Engineer: The target is a GntR family transcriptional regulator from Streptomyces: MTRPSRAAIIERKIRSGEYPPGTRLPGELTMTHEHKVGPGTVRRALDILRDRGLVVTVRARGSFVYDPLPPAPEM

The starting antibody Fv, numbered sequentially along each chain, is: VH: EVHLQQSGPELVKPGASVKMSCKTSGYPFDRYPIHWMKQSHGKSLEWIGGILPALNDVTYNQKFKVRATLTVGRSSSTAYMDLRSLTSEDSAVYYCVRDKESSDYYDLVWGAGTTVTVSS VL: DIVLTQSPGSLTVSLGQRATISCRASESLISDGRNLLHWYQQKPGQSPKLLIYRASNLDFGIPARFNGSGSGTDFALTINPVEADDVATYFCQQDKSVPLTFGGGTKLEIK

Modelled complex:
């Protein structure tokens, strides 16, 4: 059984509304604590989500959930 | 390939306004901020502000907020800066910059700049 | 506003020698364990070119003779050995807080 990636876990939280569209994500340190992973893992997950159009990042202001959400990837 | 095409040089008189453009290609325009920078001849850079097209979110350097307006045309993938009430102090090169955050690198693409000359 | 103070304002070195440029911030640039200080090279008539990001990481394609060091408030860019192609103005820049700010620049010349 394959463990879901951190990006997939965060995407699930976005799509469930725990991180609502158009809102600011918690800071990287906060997410590191909440997800019980290292900061590098959170950062790489955010890279994946930015590349897939789920997250947008503004320097010195933070990361935001894109609105509207793109369709879920096919599986 | 990511490309930012800036509008041509402007020669204007004091008191005028100028609206310059930054047409982008090669990436999803809505997803990443565009920053605007000012560089007077022989001087360092000053950040004017940044705009995130997806959320129509604009942040200004307070120094420029009264006279600068950042907008986008999403259908044309173009960012704009309107600078009003020009003086000789506004003579500079103005750059647009696409900013893509990444954990492994710092991904910026600069336009070539728009030269504005304000002369009486 | 975070003030970045570069020194020297200009620097003349011999070809093949070492050049060191300093950047001092008015407050720590550490955020989430990273130093949010970047170095740019600018030649006349060109846009700035990123050399070093987050204090010490070389941008893609930048020669290893460029080196960034420092943390918190004190940072340095070292060029060793200096080559003719390095004649330019160098800037530090922070993105820890808005407004984003730049150092005043250092002109490097070869005698």
């Amino acid at each position: 059984m394959t463990r879901p990636s951190r990006a997939a876990i965060i995407e699930r939280k976005i799509r469930s509304g725990e991180y609502p569209p158009g809102t600011r994500l918690p800071g990287e340190l906060t997410m590191t604590h909440e997800h019980k992973v290292g900061p590098g893992t959170v950062r790489r997950a955010l890279d994946i989500l930015r590349d897939r159009g789920l997250v947008v990042t503004v320097r010195a202001r933070g990361s935001f959930v894109y609105d509207p959400l793109p369709p879920a990837p096919e599986m | 390939e990511v490309h930012l095409q800036q509008s041509g040089p402007e020669l204007v008189k004091p008191g005028a306004s100028v609206k310059m453009s930054c047409k982008t290609s090669g990436y999803p325009f809505d997803r990443y901020p565009i920053h605007w920078m000012k560089q007077s001849h022989g001087k360092s850079l000053e950040w004017i502000g940044g705009i995130l097209p997806a959320l129509n979110d604009v942040t200004y350097n307070q120094k420029f907020k009264v006279r600068a307006t950042l907008t986008v045309g999403r259908s044309s993938s173009t960012a704009y800066m309107d600078l009003r009430s020009l003086t000789s102090e506004d003579s500079a090169v103005y750059y647009c910059v696409r900013d893509k955050e990444s954990s492994d690198y710092y991904d910026l693409v600069w336009g070539a700049g728009t030269t504005v000359t304000v002369s009486s | 506003d975070i003030v970045l103070t570069q020194s020297p304002g200009s620097l003349t070195v011999s070809l093949g020698q070492r050049a060191t440029i300093s950047c001092r911030a008015s407050e720590s640039l550490i955020s989430d364990g990273r130093n949010l200080l970047h170095w740019y090279q600018q030649k006349p008539g060109q846009s700035p070119k990123l050399l070093i990001y987050r204090a010490s990481n070389l941008d893609f394609g930048i020669p290893a003779r460029f080196n960034g060091s420092g943390s918190g408030t004190d940072f340095a860019l070292t060029i060793n050995p200096v080559e003719a192609d390095d004649v330019a103005t160098y800037f530090c820049q922070q993105d820890k807080s808005v407004p984003l700010t730049f150092g005043g620049g250092t002109k490097l010349e070869i005698k």

Analyst: All structures and binding effects here are computed, and none is measured.

Engineer: The first round swaps heavy tyrosine 32 to lysine, heavy leucine 55 to isoleucine, light arginine 34 to tyrosine and light aspartate 95 to asparagine. Light Arg34 and Asp95 form salt bridges with target Glu28 and Arg59 respectively, while the heavy pair contributes little contact. What happens?

Analyst: Predicted affinity decreases sharply, and the starting design remains the running best. No reliable pose emerges. Removing charge partners may matter, but no swap can be singled out.

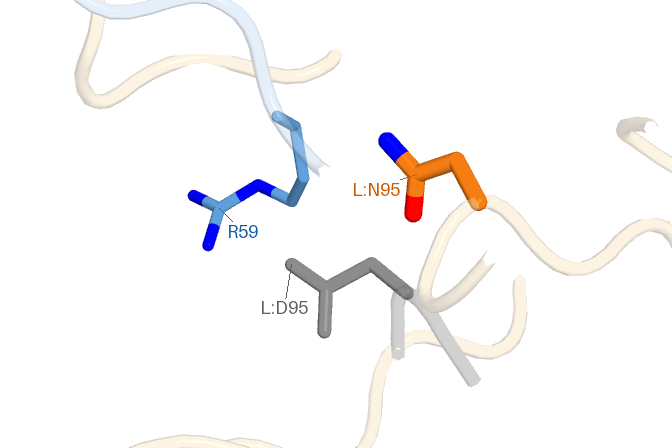
Light aspartate 95 to asparagine beside target Arg59, with the old side chain gray, the new one orange and target residues blue. Throughout, dashed lines are the polar contacts of just the one model drawn; only those that persist from model to model count as bonds in the text.

Engineer: Next come heavy aspartate 30 to leucine, aspartate 57 to leucine and glutamate 101 to valine, plus light aspartate 32 to glutamate. Heavy Asp30 grazes target Tyr66, Asp57 pairs with target Arg61, and Glu101 contacts target Arg50, Thr57 and Arg59. Light Asp32 lies near target Glu28, its backbone hydrogen-bonded to target Arg43.

Analyst: Predicted affinity increases greatly, making this the running best. The pose shifts: heavy Leu57 rests on target Phe64, Val101 on target Arg59, and the unchanged Leu55 on target Gly22 and Asp67. Light Glu32 reaches the backbone of target Glu28. Nonpolar packing and longer reach may together outweigh the lost salt bridges.

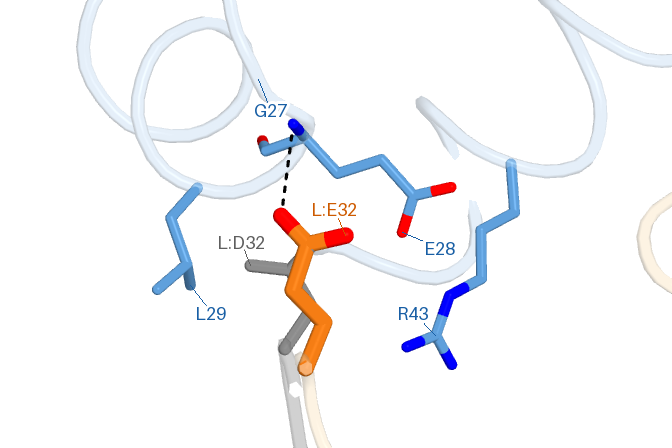
Light aspartate 32 to glutamate with target Gly27, Glu28, Leu29 and Arg43.

Engineer: What about heavy arginine 31 to lysine, leucine 57 to glutamate and valine 58 to phenylalanine, with light glutamate 32 to aspartate? Heavy Arg31 contacts target Tyr66, Leu57 meets target Phe64, and Val58 brushes target Arg61. Light Glu32 bonds to target Glu28 and Arg43.

Analyst: The set is predicted to impair binding and is dropped. Heavy Lys31 keeps its contacts, but Glu57 trades Phe64 for a salt bridge to Arg61. Light Asp32 loses its hydrogen bonds while staying near the negative Glu28, a plausible cost.

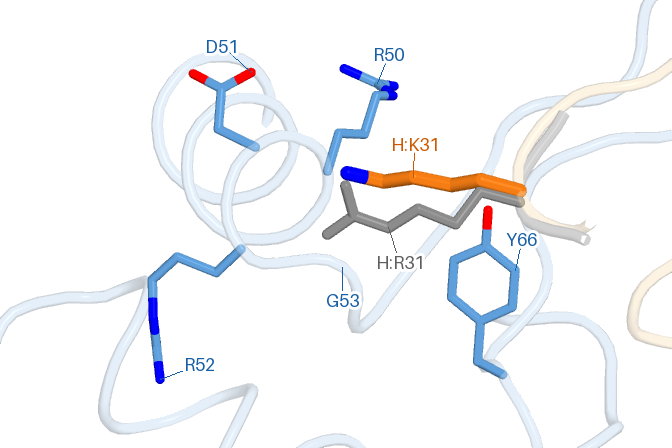
Heavy arginine 31 to lysine with target Arg50, Asp51, Arg52, Gly53 and Tyr66.

Engineer: Take heavy tyrosine 32 to arginine and tyrosine 106 to proline. The first skims target Val56, and the second lies against target Arg59.

Analyst: Predicted affinity decreases steeply, so neither stays. Heavy Pro106 hardly reaches Arg59, Arg32 only grazes target Arg50 and Asp51, and Leu55 leaves target Gly22 and Asp67. Proline may both uncover Arg59 and distort CDR-H3.

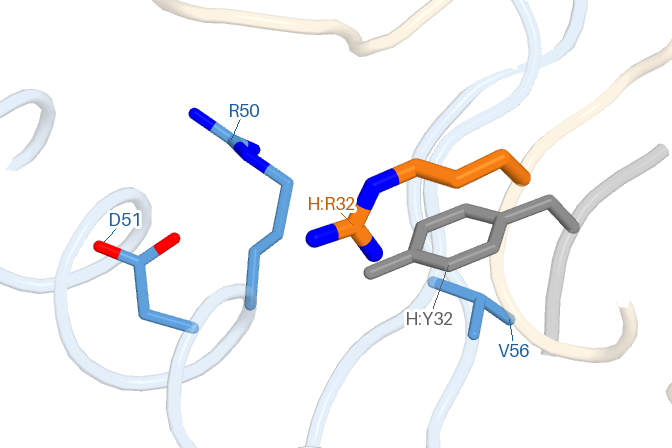
Heavy tyrosine 32 to arginine with target Arg50, Asp51 and Val56.

Engineer: Now heavy valine 101 to glutamate and light arginine 34 to tyrosine. The valine touches target Arg59, and the arginine presses against the like-charged target Arg43.

Analyst: A large decrease in predicted affinity leaves the running best unchanged. Yet heavy Glu101 gains a salt bridge to Arg59, and light Tyr34 hydrogen-bonds to target Glu28 and Arg43. These contacts don't explain the loss, though burying another carboxylate could be costly.

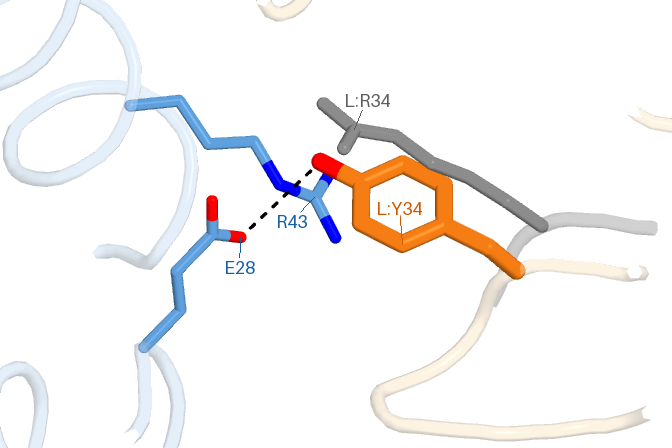
Light arginine 34 to tyrosine with target Glu28 and Arg43.

Engineer: This round has heavy phenylalanine 29 to isoleucine, tyrosine 106 to leucine and leucine 108 to methionine. Phe29 has no steady target contact, Tyr106 leans on target Arg59, and Leu108 just reaches it.

Analyst: Together they are predicted to improve binding and become the running best. Heavy Leu106 and Met108 both pack against Arg59, while Ile29 stays clear. Heavy Pro33 and Leu52 also meet target Val58. Aliphatic side chains may fit well around the arginine's hydrocarbon stem.

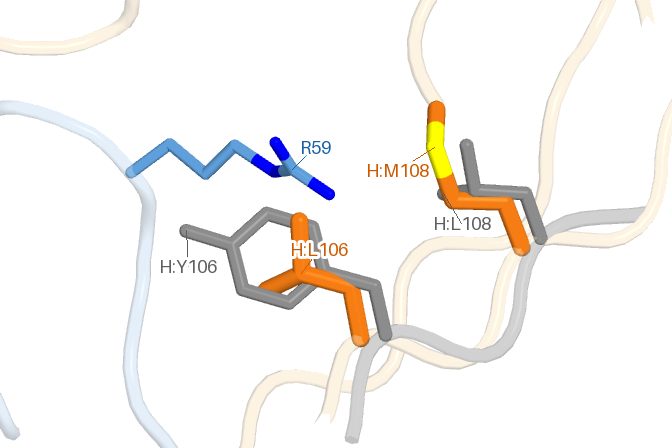
Heavy tyrosine 106 to leucine and leucine 108 to methionine around target Arg59.

Engineer: How about heavy leucine 55 to isoleucine and light valine 98 to tyrosine? The leucine nestles among target Gly22, Phe64, Tyr66 and Asp67. The valine skims target Ala60 and Arg61.

Analyst: They are predicted to impair binding severely and are discarded. Heavy Ile55 loses Tyr66 and Asp67. Light Tyr98 gains contact along target Arg59 to Arg61, but heavy Leu106 leaves Arg59 and Leu57 leaves Phe64. Isoleucine's earlier branching may fit poorly, or the tyrosine may crowd its neighbours.

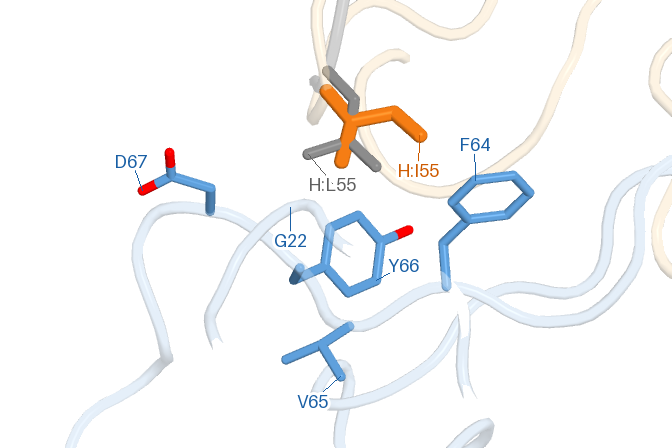
Heavy leucine 55 to isoleucine with target Gly22, Phe64, Val65, Tyr66 and Asp67.

Engineer: Consider heavy proline 33 to leucine, with light arginine 34 to glycine, aspartate 95 to tyrosine and leucine 100 to isoleucine. The proline sits on target Val58, the arginine contacts target Glu28 and Arg43, and the other two meet target Arg59.

Analyst: Predicted affinity decreases heavily, and the running best stands. The complex has no dependable pose. Replacing a charge partner of Arg59 with a bulky ring is one possible cause among several.

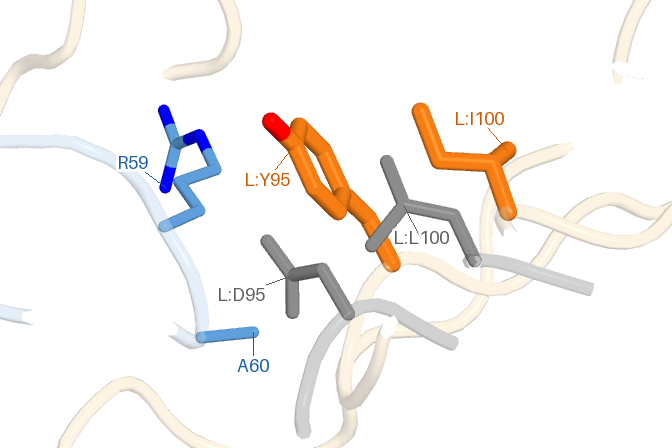
Light aspartate 95 to tyrosine and leucine 100 to isoleucine near target Arg59 and Ala60.

Engineer: Next are heavy leucine 57 to aspartate and valine 101 to leucine, plus light glutamate 32 to aspartate and serine 97 to lysine. In order, the old residues touch target Phe64; Thr57 and Arg59; Glu28, Leu29 and Arg43; and, faintly, Ala60.

Analyst: Predicted affinity decreases, so none carries forward. Heavy Leu101 and light Lys97 keep the old contacts. Heavy Asp57 exchanges Phe64 for target Arg61, and light Asp32 falls short of the Glu28 and Leu29 backbone. This echoes round three, suggesting that leucine's packing, glutamate's reach or both matter.

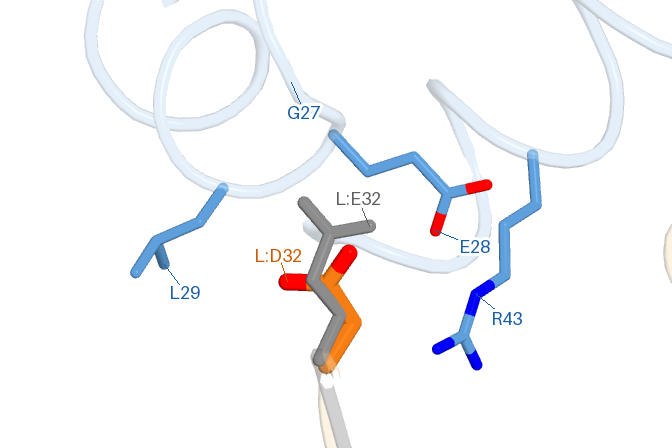
Light glutamate 32 to aspartate with target Gly27, Glu28, Leu29 and Arg43.

Engineer: What of heavy aspartate 99 to proline and serine 103 to isoleucine, with light histidine 38 to asparagine and aspartate 95 to threonine? Both aspartates form salt bridges with target Arg59, which the histidine brushes. The serine touches target Arg43 and hydrogen-bonds to target Asp47.

Analyst: These are predicted to impair binding greatly and are set aside. No trustworthy pose results. Stripping Arg59 of its acidic partners is a likely contributor, as is losing the serine hydroxyl.

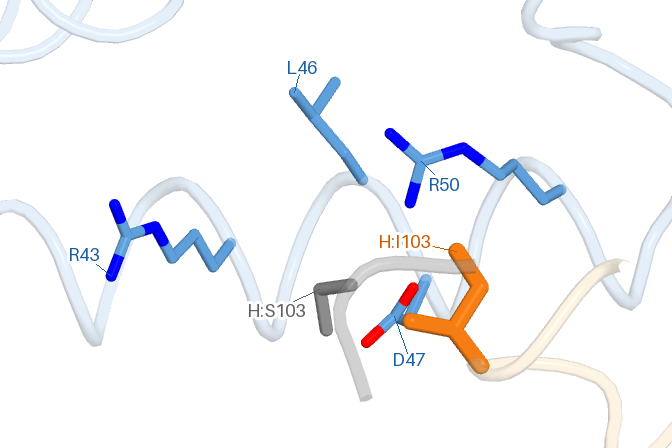
Heavy serine 103 to isoleucine, overlaid on the earlier pose, with target Arg43, Leu46, Asp47 and Arg50.

Engineer: Now heavy proline 28 to asparagine and light arginine 34 to tyrosine. The proline has no steady target contact. The arginine pairs with target Glu28 but crowds target Arg43.

Analyst: Predicted affinity increases, and both enter the running best. Heavy Asn28 stays off the target, while light Tyr34 packs against and hydrogen-bonds to Glu28 and Arg43. A neutral hydroxyl can serve both charges without repulsion. That suggests heavy Glu101 was the burden in round five, although the backgrounds differ and tyrosine is never tested alone.

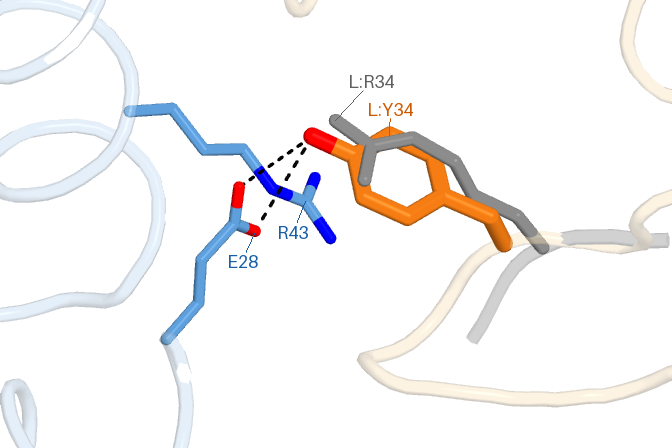
Light arginine 34 to tyrosine with target Glu28 and Arg43.

Engineer: Then heavy arginine 31 to threonine and light tyrosine 34 to phenylalanine. The arginine bonds to the backbone of target Arg50 and Asp51 and, through its own backbone, to target Tyr66. The tyrosine links target Glu28 and Arg43.

Analyst: The pair is predicted to impair binding and isn't kept. Heavy Thr31 retains only the Tyr66 bond, and light Phe34 merely rests on Arg43. Both give up side-chain hydrogen bonds, so either could be responsible.

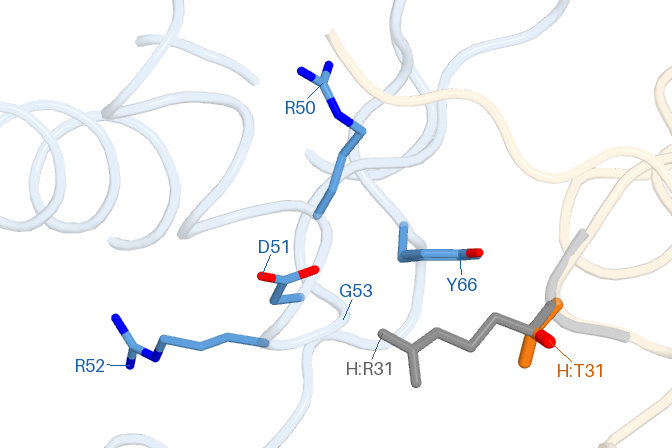
Heavy arginine 31 to threonine with target Arg50, Asp51, Arg52, Gly53 and Tyr66.

Engineer: And heavy methionine 108 to histidine, with light serine 31 to histidine, tyrosine 34 to arginine and serine 97 to lysine? The methionine now only grazes target Arg59, and light Ser97 target Ala60. Light Ser31 has no steady contact, and Tyr34 links target Glu28 and Arg43.

Analyst: Predicted affinity decreases, and the running best holds. Light Arg34 regains the Glu28 salt bridge along with the repulsion from Arg43, and the other swaps add no contacts. Heavy Leu106 and light Leu100 slip off Arg59, which may add to the cost.

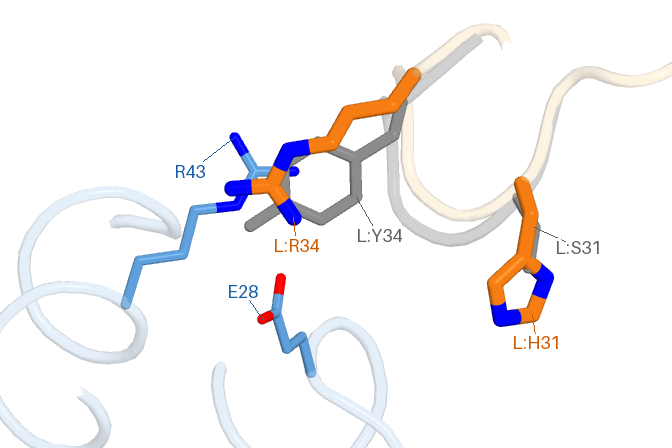
Light tyrosine 34 to arginine and serine 31 to histidine near target Glu28 and Arg43.

Engineer: Take heavy aspartate 99 to glutamine and light tyrosine 34 to arginine. The aspartate pairs with target Arg59, and the tyrosine bonds to target Glu28 and Arg43.

Analyst: Here predicted affinity decreases sharply, so both are dropped. Light Arg34 again faces Arg43. Heavy Gln99 bonds to the backbone of target Thr57 and Arg59 but offers no charge. The larger loss than in the previous round hints that the Arg59 salt bridge matters.

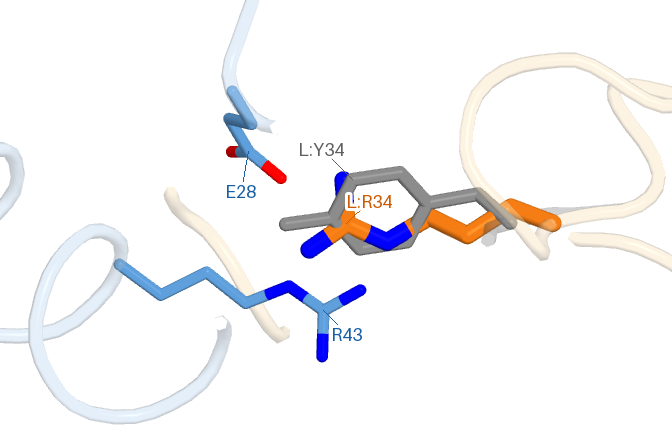
Light tyrosine 34 to arginine with target Glu28 and Arg43.

Engineer: What about heavy aspartate 99 to tyrosine and light serine 97 to asparagine? The aspartate has that salt bridge, and the serine skims target Ala60.

Analyst: They are predicted to impair binding severely, and neither stays. With no credible pose, the cause is uncertain, but every tested replacement of heavy Asp99 removes its charge and accompanies a large predicted loss.

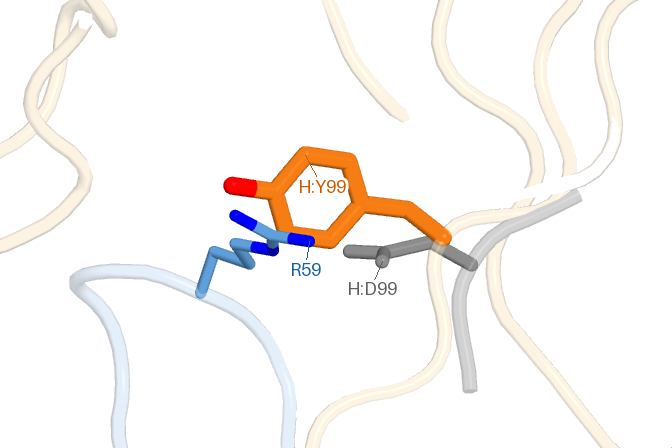
Heavy aspartate 99 to tyrosine, overlaid on the earlier pose, beside target Arg59.

Engineer: Next, heavy arginine 31 to tryptophan and light aspartate 95 to glutamine. The arginine bonds to target Arg50, Asp51 and Tyr66. The aspartate pairs with target Arg59 and shares a backbone hydrogen bond with target Ala60.

Analyst: Predicted affinity decreases greatly, leaving the running best in place. The pose is unresolved. Tryptophan probably cannot mimic arginine's hydrogen bonds, and glutamine cannot balance Arg59's charge.

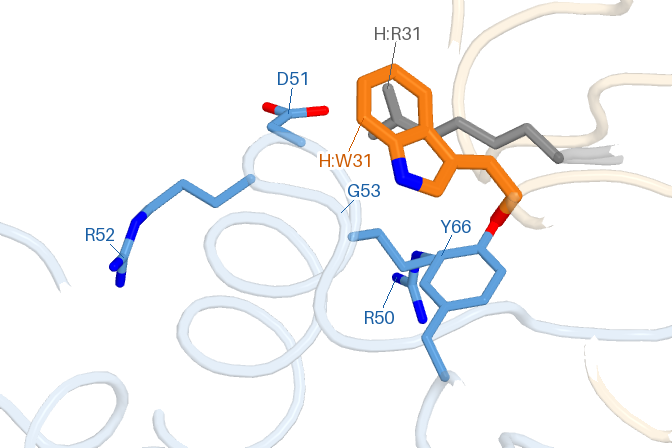
Heavy arginine 31 to tryptophan with target Arg50, Asp51, Arg52, Gly53 and Tyr66.

Engineer: Which design is best overall?

Analyst: The one from round eleven, with a confidently modelled interface and a large increase in predicted affinity over the start. It carries the swaps of rounds two, six and eleven: VH: EVHLQQSGPELVKPGASVKMSCKTSGYNILRYPIHWMKQSHGKSLEWIGGILPALNLVTYNQKFKVRATLTVGRSSSTAYMDLRSLTSEDSAVYYCVRDKVSSDYLDMVWGAGTTVTVSS VL: DIVLTQSPGSLTVSLGQRATISCRASESLISEGYNLLHWYQQKPGQSPKLLIYRASNLDFGIPARFNGSGSGTDFALTINPVEADDVATYFCQQDKSVPLTFGGGTKLEIK

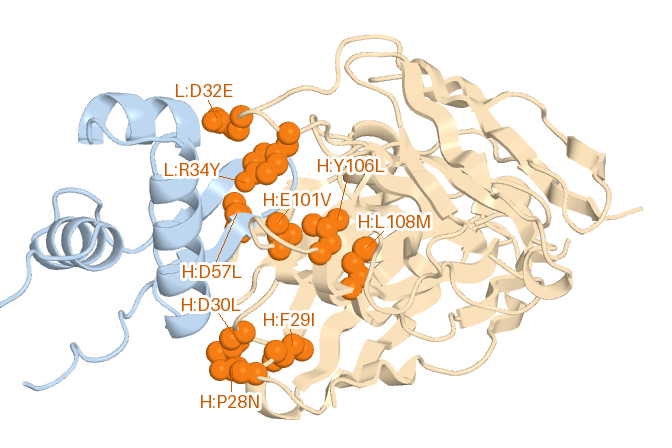
The whole final complex, target pale blue and binder pale orange, with side chains that differ from the start as orange spheres.

Engineer: So what does this target want from a binder?

Analyst: The predictions favor surrounding target Arg59 with aspartates at heavy 99 and light 95, and aliphatic side chains at heavy 101, heavy 106 and light 100. Leucines at heavy 55 and 57 suit the patch around target Phe64. Near target Glu28 and Arg43, they favor glutamate's reach at light 32 and tyrosine's hydroxyl at light 34. Heavy Arg31 bonds to the backbone of target Arg50 and Asp51, and heavy Ser103 to target Asp47.

They disfavor neutralizing either aspartate, placing acids at heavy 57 or 101 just to gain a salt bridge, and putting proline at heavy 99 or 106. Since the swaps all come in groups, each single preference remains an inference.